The target is an acetyltransferase from Actinomycetota. Its binding site combines arginine-bearing helices, strands with aromatic and aliphatic side chains, and largely polar loops.

Target sequence: MNFEMRPYKPEEFERACQVRGLETSEAQQRFKARFDSSGTWLDHYLHFALLRDGKLIGDIQLRHCDKTMPDGSGHIGLDIAEDERGKGAGTAALNLAWEWAVANSFHRLEGSTSEENVAMQKAFEKAGWEYEGRLKKLFMHDGVAEDYLSFAKTI

The starting design, a helical minibinder of 68 residues: MIEESIDALLAAADDLERARAVFESYSDLVASGEIDKAENPVDVKRLYHLYWAIVGGDDPEEALRRQR

Here is the predicted structure of the unmutated complex.
């Protein structure tokens, strides 16, 4: 398998919406500006396409706010197509994002996932990210508040 | 104070310039120490997540309820 991270191409909009689970016109319109700015920072947000053997399978998001984060510190988000989950794409995305981060003067990336998302926890571990703590009852899922586990990678 | 910022950000979900302004105002309060990030890590994280959902084109109310 060959994984790649790069800016979206204009013809990929419909597939990118599928990867992100954006089904309504309204949701797709909200995403369009971010899709069009792929590869460049806009509103504290930078994102890239994730591909496996030339197929678009994911969306990698990087976030940084100068006012609240030290220089060289960033936050990662991932969306992986449902049929591509559990197949190593999460680990690959974390590795590609880290390679990009180092090349772009970042010394730290951080991310978090639900305590119920064991696959993503394993992906962080396989990519060499360190566990840094538990955020109690961060988000609700079906009326139940879940703890989130925080991971980071540093130079 | 966090609930007021979340409400303002939700109200701004359809206007990215306004959403950015709300987020940056909140970020100013964190940077100045008026909001203590160490005492409010969950609240700060929830507001950041909501903002990132809005600018990324996700449904902001779903983003508060579930992780992608």
């Amino acid at each position: 398998m060959n994984f790649e991270m790069r800016p979206y191409k204009p013809e990929e909009f419909e597939r990118a919406c599928q990867v992100r689970g954006l089904e309504t016109s309204e949701a797709q319109q909200r995403f369009k500006a971010r899709f069009d700015s792929s590869g460049t920072w806009l509103d504290h947000y930078l994102h890239f396409a994730l591909l496996r053997d030339g197929k678009l399978i994911g969306d990698i998001q990087l976030r940084h706010c100068d006012k609240t984060m030290p220089d060289g510190s960033g936050h990662i988000g991932l969306d992986i197509a449902e049929d591509e989950r559990g197949k190593g794409a999460g680990t690959a995305a974390l590795n590609l994002a880290w390679e990009w981060a180092v090349a772009n003067s970042f010394h730290r990336l951080e991310g978090s996932t639900s305590e119920e998302n064991v696959a993503m926890q394993k992906a962080f571990e396989k990519a060499g990210w360190e566990y840094e703590g538990r955020l109690k009852k961060l988000f609700m899922h079906d009326g139940v508040a879940e703890d989130y586990l925080s991971f980071a990678k540093t130079i | 104070m966090i609930e007021e910022s979340i409400d303002a950000l939700l109200a701004a979900a359809d206007d990215l310039e306004r959403a950015r302004a709300v987020f940056e105002s909140y970020s100013d309060l964190v940077a100045s120490g008026e909001i203590d990030k160490a005492e409010n890590p969950v609240d700060v994280k929830r507001l950041y997540h909501l903002y990132w959902a809005i600018v990324g084109g996700d449904d902001p109310e779903e983003a508060l309820r579930r992780q992608r």

All structures and binding outcomes here are computed, not measured. Each mutant carries edits to the binder and is compared with the current lead, initially the starting design. Residues belong to the binder unless marked as the target's.

Arg46 in helix 3 rests against target Phe139, while terminal Arg68 has no steady partner. Briefly: p.Arg46Met with p.Arg68Glu, and binding?

Prediction: Impairs it. The mutant cannot be placed reliably on the target, so contacts offer no explanation.

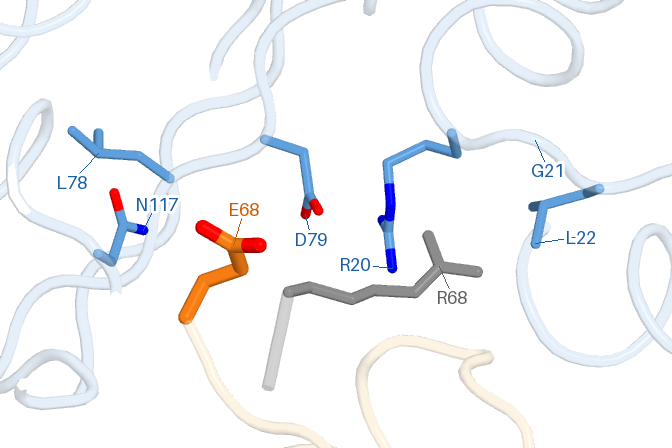
The p.Arg68Glu edit, old side chain gray and new orange, with target residues including Arg20, Leu78 and Asp79 in blue. Each close-up shows one of several predicted models, with close polar atoms joined by dashes; the description keeps to bonds found in a majority of the models.

Lys45 in helix 3 hydrogen-bonds to target His75 and lies against target Leu135 and Leu138; Arg68 is free. Would you expect p.Lys45Tyr with p.Arg68Gln to keep, gain or lose binding?

Prediction: Likely to keep it. Tyrosine retains those partners and adds a hydrogen bond to target Ser112, apparently an adequate substitute here. The current lead stays.

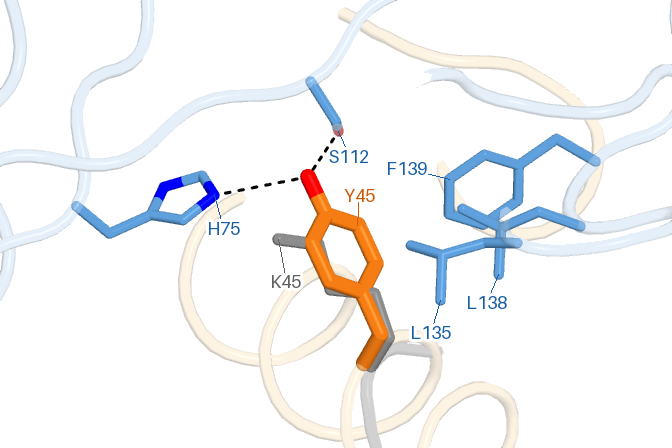
The p.Lys45Tyr edit with target His75, Ser112, Leu135 and Leu138.

Tyr26 in helix 2 has no steady contact, and Leu64 in helix 4 grazes target Phe139. Is p.Tyr26Phe with p.Leu64Phe a gain, a loss or neutral for binding?

Prediction: A large gain, and this becomes the current lead. Neither phenylalanine steadily touches the target, but Arg66 now meets target Phe139 and forms a backbone-to-backbone hydrogen bond with target Met140. The benefit may come indirectly, from how the helices settle.

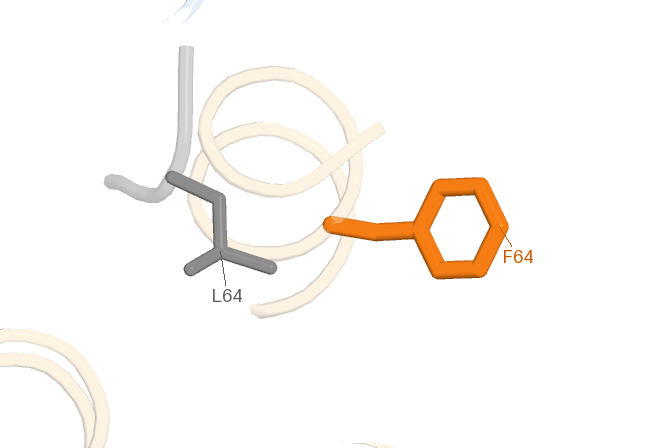
The p.Leu64Phe edit, with the old binder laid onto the new pose.

In helix 3, Lys37 hydrogen-bonds to the backbone of target Thr68, and Pro41 has no steady partner. If we make p.Lys37Leu and p.Pro41Arg, do we lose predicted affinity?

Prediction: No, we gain it, and both edits carry forward. Leu37 only brushes target Thr68, while Arg41 reaches target Leu135 as Lys45 leaves both target leucines. Arginine's long stem may cover this nonpolar patch well.

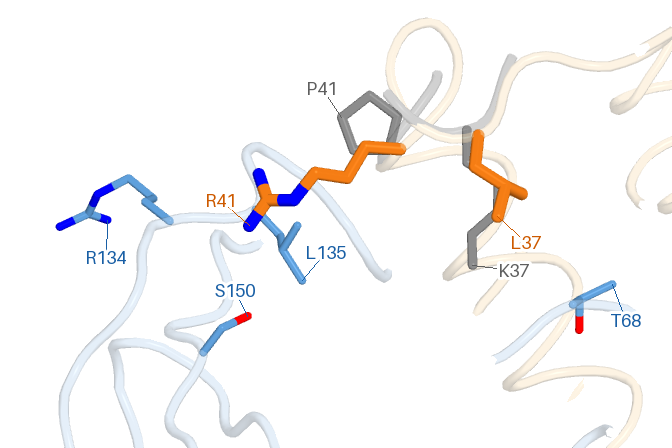
The p.Pro41Arg and p.Lys37Leu edits with target Thr68 and Leu135.

Glu3 in helix 1 makes no steady contact, and Gln67 in helix 4 skims target Phe139. What affinity change is expected for p.Glu3Gln with p.Gln67Gly?

Prediction: A decrease. Arg66 loses target Phe139 and Met140, and Pro60 leaves target Arg30. Flexible glycine may fray the end of helix 4.

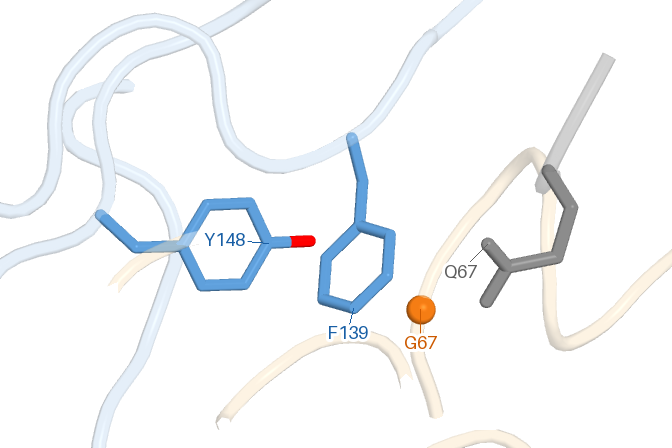
The p.Gln67Gly edit, overlaid on the new pose, with target Phe139 and Tyr148.

Arg18 in helix 2 lacks a steady partner, and Gln67 still skims target Phe139. Briefly: p.Arg18Ala with p.Gln67Gly, and binding?

Prediction: Impairs it. Again Arg66 leaves target Phe139 and Pro60 leaves target Arg30. The shared glycine is the natural suspect, though it is never tested alone.

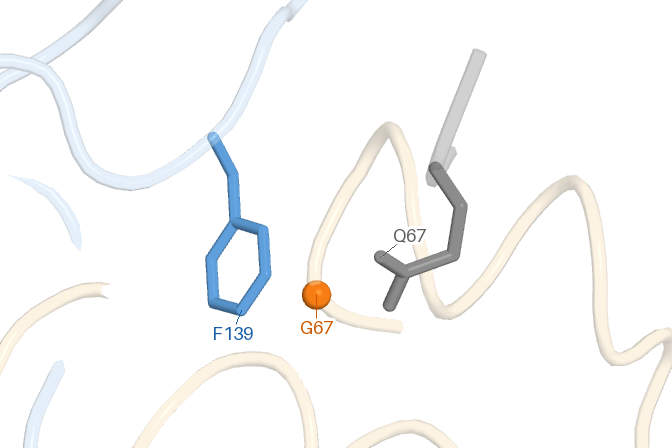
The p.Gln67Gly edit, overlaid on the new pose, with target Phe139.

Phe23 in helix 2 sits against target His44 and Cys65, and loop residue Asp58 forms a salt bridge with target Arg20. Should we expect p.Phe23Ser with p.Asp58Leu to keep, gain or lose binding?

Prediction: Likely to lose a great deal. No dependable bound arrangement emerges. Removing both an aromatic contact and a charge pair plausibly costs too much.

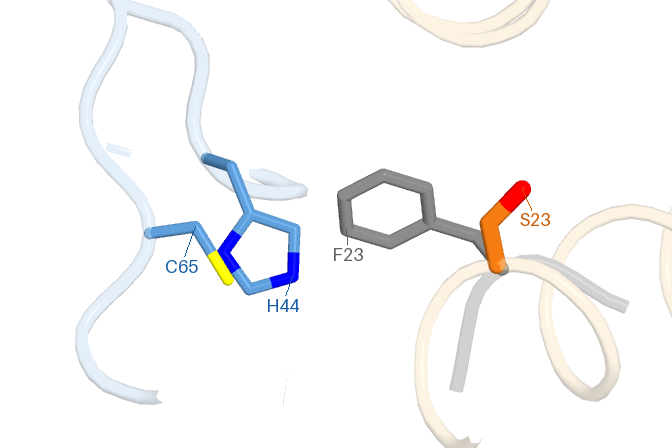
The p.Phe23Ser edit, overlaid on the earlier pose, with target His44 and Cys65.

Leu16 in helix 2 has no steady contact in the current lead, while Phe23 covers target His44 and Cys65. How would you label p.Leu16Ser with p.Phe23Ala: gain, loss or neutral?

Prediction: A large loss. Ser16 grazes target Arg34 and Asp43, and Ala23 holds neither of the ring's partners. A methyl group is probably too small for that space.

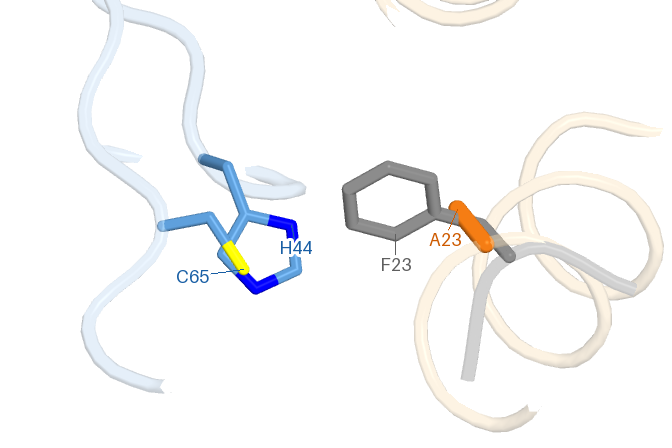
The p.Phe23Ala edit with target His44 and Cys65.

Ser27 in helix 2 touches target Lys67, and His49 in helix 3 touches target Phe139. If we make p.Ser27Ala and p.His49Asp, do we lose predicted affinity?

Prediction: No, we gain it, and this becomes the current lead. Both contacts persist, while Glu24, Ala31 and Leu37 settle against target His44, Lys67 and Thr68, respectively. Alanine may steady its helix, and aspartate may suit the site's positive charges; their contributions cannot be separated.

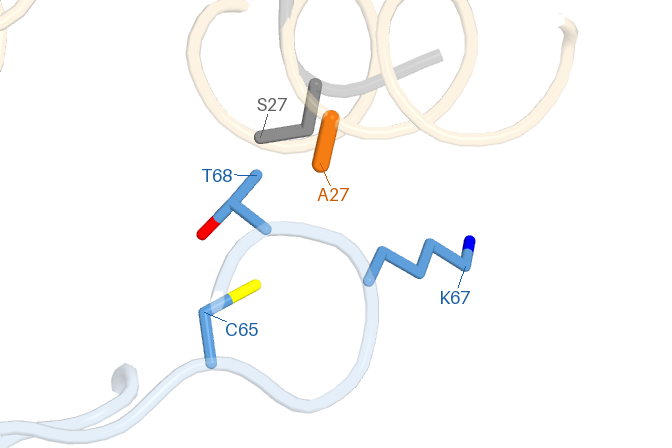
The p.Ser27Ala edit with target Cys65, Lys67 and Thr68.

Lys45 now hydrogen-bonds to target Ser112 and touches target Leu135 and Leu138; Arg66 holds target Phe139 and Met140. What affinity change is expected for p.Lys45Tyr with p.Arg66Met?

Prediction: A decrease. The tyrosine hydrogen-bonds to target Glu110 instead, and the other contacts at both positions survive. With tyrosine tolerated earlier, the cause is unclear.

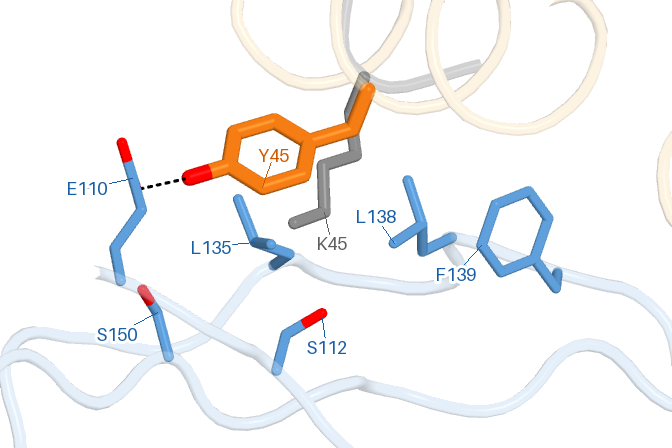
The p.Lys45Tyr edit with target Glu110, Ser112, Leu135 and Leu138.

Asp49 lies against target Phe139, and the binder's loop residue Asp59 brushes target Arg30. Briefly: p.Asp49Ile with p.Asp59Phe, and binding?

Prediction: Impairs it severely. Ile49 keeps its partner, Phe59 finds none, and the packing recently gained by Glu24, Ala31 and Leu37 disappears. Losing negative charge may be costly at this arginine-rich site.

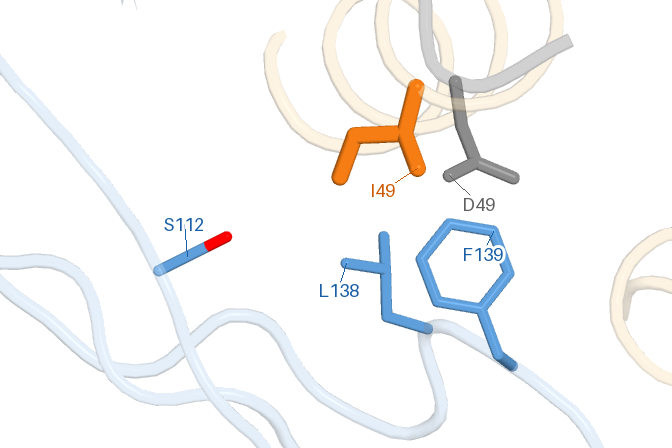
The p.Asp49Ile edit with target Ser112, Leu138 and Phe139.

Ala27 touches target Lys67, while Trp52 in helix 3 spans target His44, Arg63 and Met69. Would you expect p.Ala27Glu with p.Trp52Asp to keep, gain or lose binding?

Prediction: Likely to lose it, by a wide margin. Glu27 retains its neighbour, but Asp52 meets only target Tyr45, and Glu24 loses its partners. Aspartate presumably cannot replace the broad indole surface.

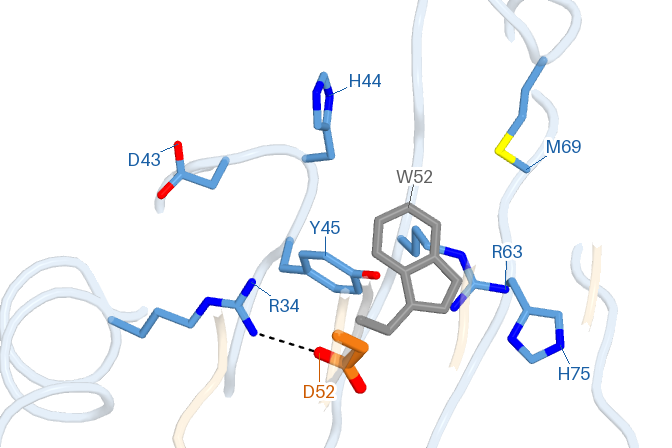
The p.Trp52Asp edit with target His44, Tyr45, Arg63 and Met69.

Tyr51 in helix 3 hydrogen-bonds to target His44 and the backbone of target Asp43; Asp58 pairs with target Arg20. Is p.Tyr51Phe with p.Asp58Asn a gain, a loss or neutral?

Prediction: A large loss. Phe51 touches target Asp43 but makes neither bond, and Asn58 reduces the salt bridge to a hydrogen bond. Shape changes little, suggesting that the hydroxyl, the charge or both matter.

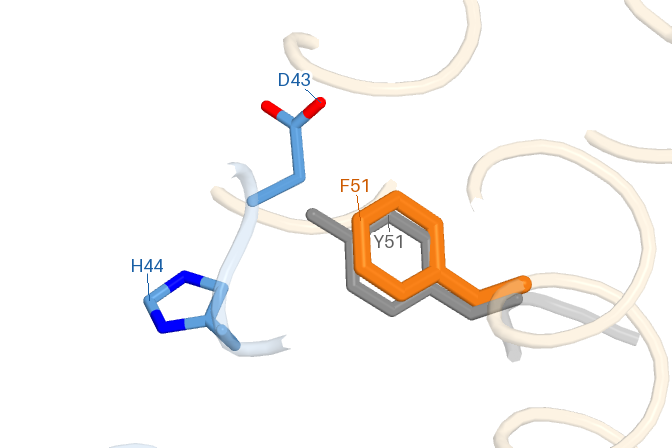
The p.Tyr51Phe edit with target Asp43 and His44.

Gly56 ends helix 3 with a backbone hydrogen bond to target Arg20, and Gln67 rests on target Phe139. If we make p.Gly56Trp and p.Gln67Arg, do we lose predicted affinity?

Prediction: Yes, it falls sharply. Trp56 gains extensive contacts, including target Phe31, Arg34 and Tyr45, but Tyr51 loses its bond to target Asp43, and Arg67 approaches target Arg63. Crowding and charge repulsion may outweigh the added surface.

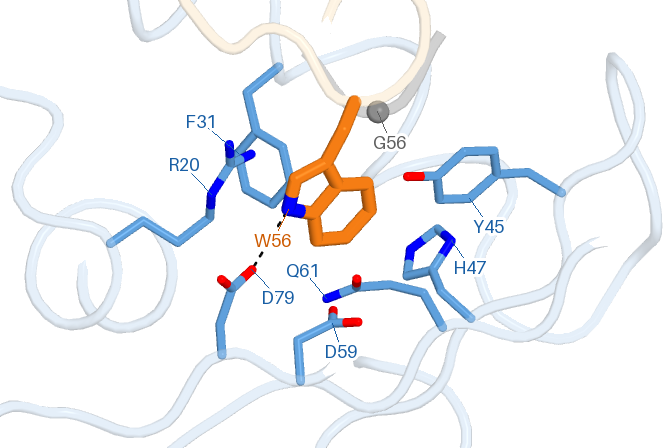
The p.Gly56Trp edit with target Arg20, Phe31, Tyr45 and Asp79.

Trp52 covers target His44, Arg63 and Met69, and loop residue Gly57 skims target Arg20, Ala27, Arg30 and Phe31. What affinity change is expected for p.Trp52Ala with p.Gly57Glu?

Prediction: A large decrease. The mutant has no trustworthy placement. Losing the indole or crowding a close-fitting turn could be responsible.

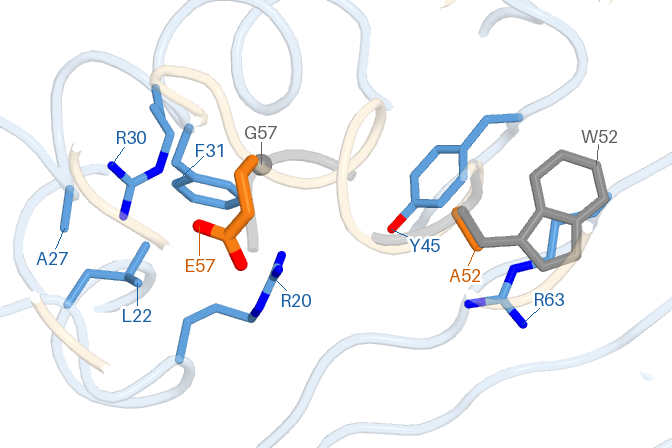
The p.Gly57Glu and p.Trp52Ala edits, overlaid on the earlier pose, with target Arg20, Phe31 and Arg63.

Glu24 in helix 2 hydrogen-bonds to target His44 and pairs with target Lys67; Arg66 holds target Phe139 and Met140. Briefly: p.Glu24Ser with p.Arg66Lys, and binding?

Prediction: No appreciable effect, so the current lead stays. Lys66 preserves both contacts while Ser24 makes no steady ones, suggesting that the glutamate's interactions are dispensable.

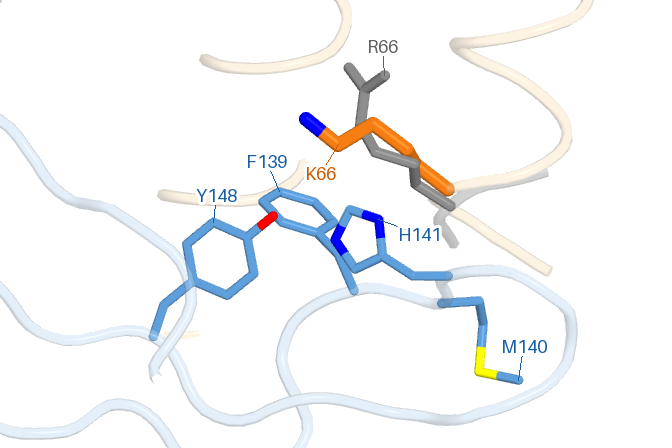
The p.Arg66Lys edit with target Phe139 and Met140.

Tyr48 in helix 3 hydrogen-bonds to target Thr68 and leans on target Met69 and His75; Arg66 still holds target Phe139 and Met140. Should we expect p.Tyr48Gln with p.Arg66Ile to keep, gain or lose binding?

Prediction: Likely to lose much of it. Gln48 only grazes target Thr68 and Met69, and Ile66 disengages. Glutamine lacks the ring's surface, and branched isoleucine may disturb the backbone pairing.

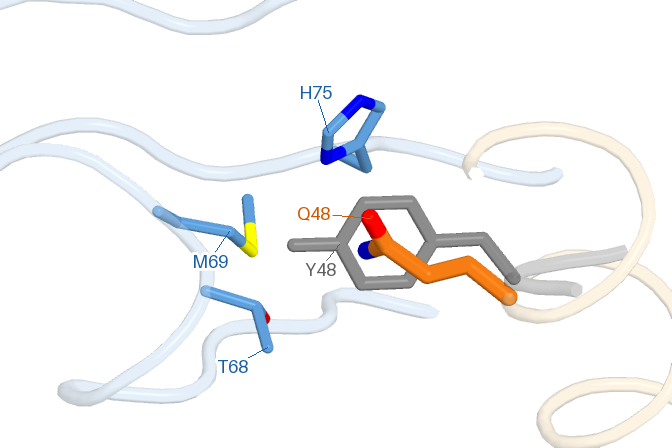
The p.Tyr48Gln edit with target Thr68, Met69 and His75.

Trp52 spans target His44, Arg63 and Met69. One turn along, Val55 touches target Asp43 and Tyr45, its backbone hydrogen-bonded to target Arg34. How would you label p.Trp52Phe with p.Val55Leu: gain, loss or neutral?

Prediction: A large loss. Phe52 trades target Met69 for target Tyr45, Leu55 loses the backbone bond, and Tyr51 loses its bond to target His44. Exact shape seems to matter beyond hydrophobicity.

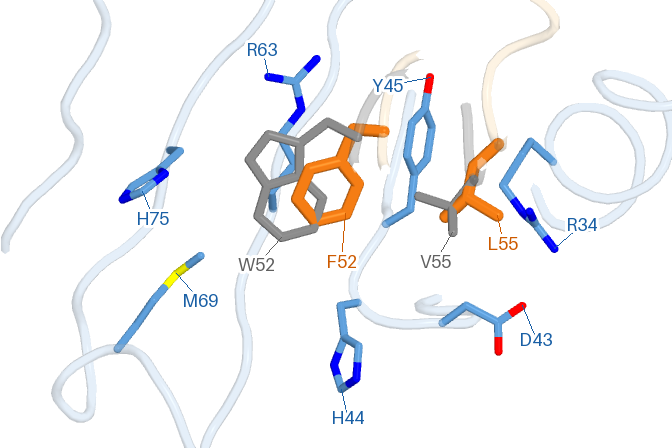
The p.Trp52Phe and p.Val55Leu edits with target Arg34, His44, Tyr45 and Met69.

The best design overall carries p.Tyr26Phe, p.Ser27Ala, p.Lys37Leu, p.Pro41Arg, p.His49Asp and p.Leu64Phe. It is predicted to bind far better than the start, with a confidently modelled interface.

Final sequence: MIEESIDALLAAADDLERARAVFESFADLVASGEIDLAENRVDVKRLYDLYWAIVGGDDPEEAFRRQR

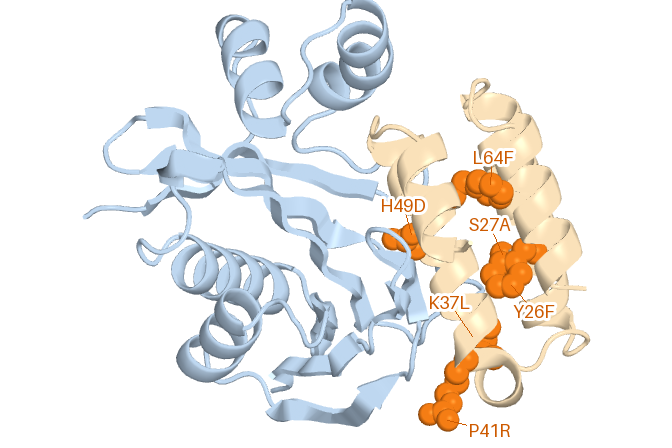
The final complex, target pale blue and binder pale orange, with changed side chains as orange spheres.

What, then, does this target want? Although paired edits leave individual contributions uncertain, the predictions favor an aromatic centre: Phe23 against target His44 and Cys65, Trp52 across target His44, Arg63 and Met69, and hydrogen-bonding tyrosines at 48 and 51. Beside it they favor compact Val55, glycines at 56 and 57, and Asp58 facing target Arg20, with acidic residues also kept at 49 and 59.

At the edges, they favor nonpolar side chains at 26, 27 and 37 near target Lys67 and Thr68, along with Arg41 and Phe64, and arginine or lysine at 66 against target Phe139 and Met140. Position 24 appears forgiving. They disfavor shrinking the central aromatics, enlarging residues 55 to 57, and placing glycine or arginine at 67.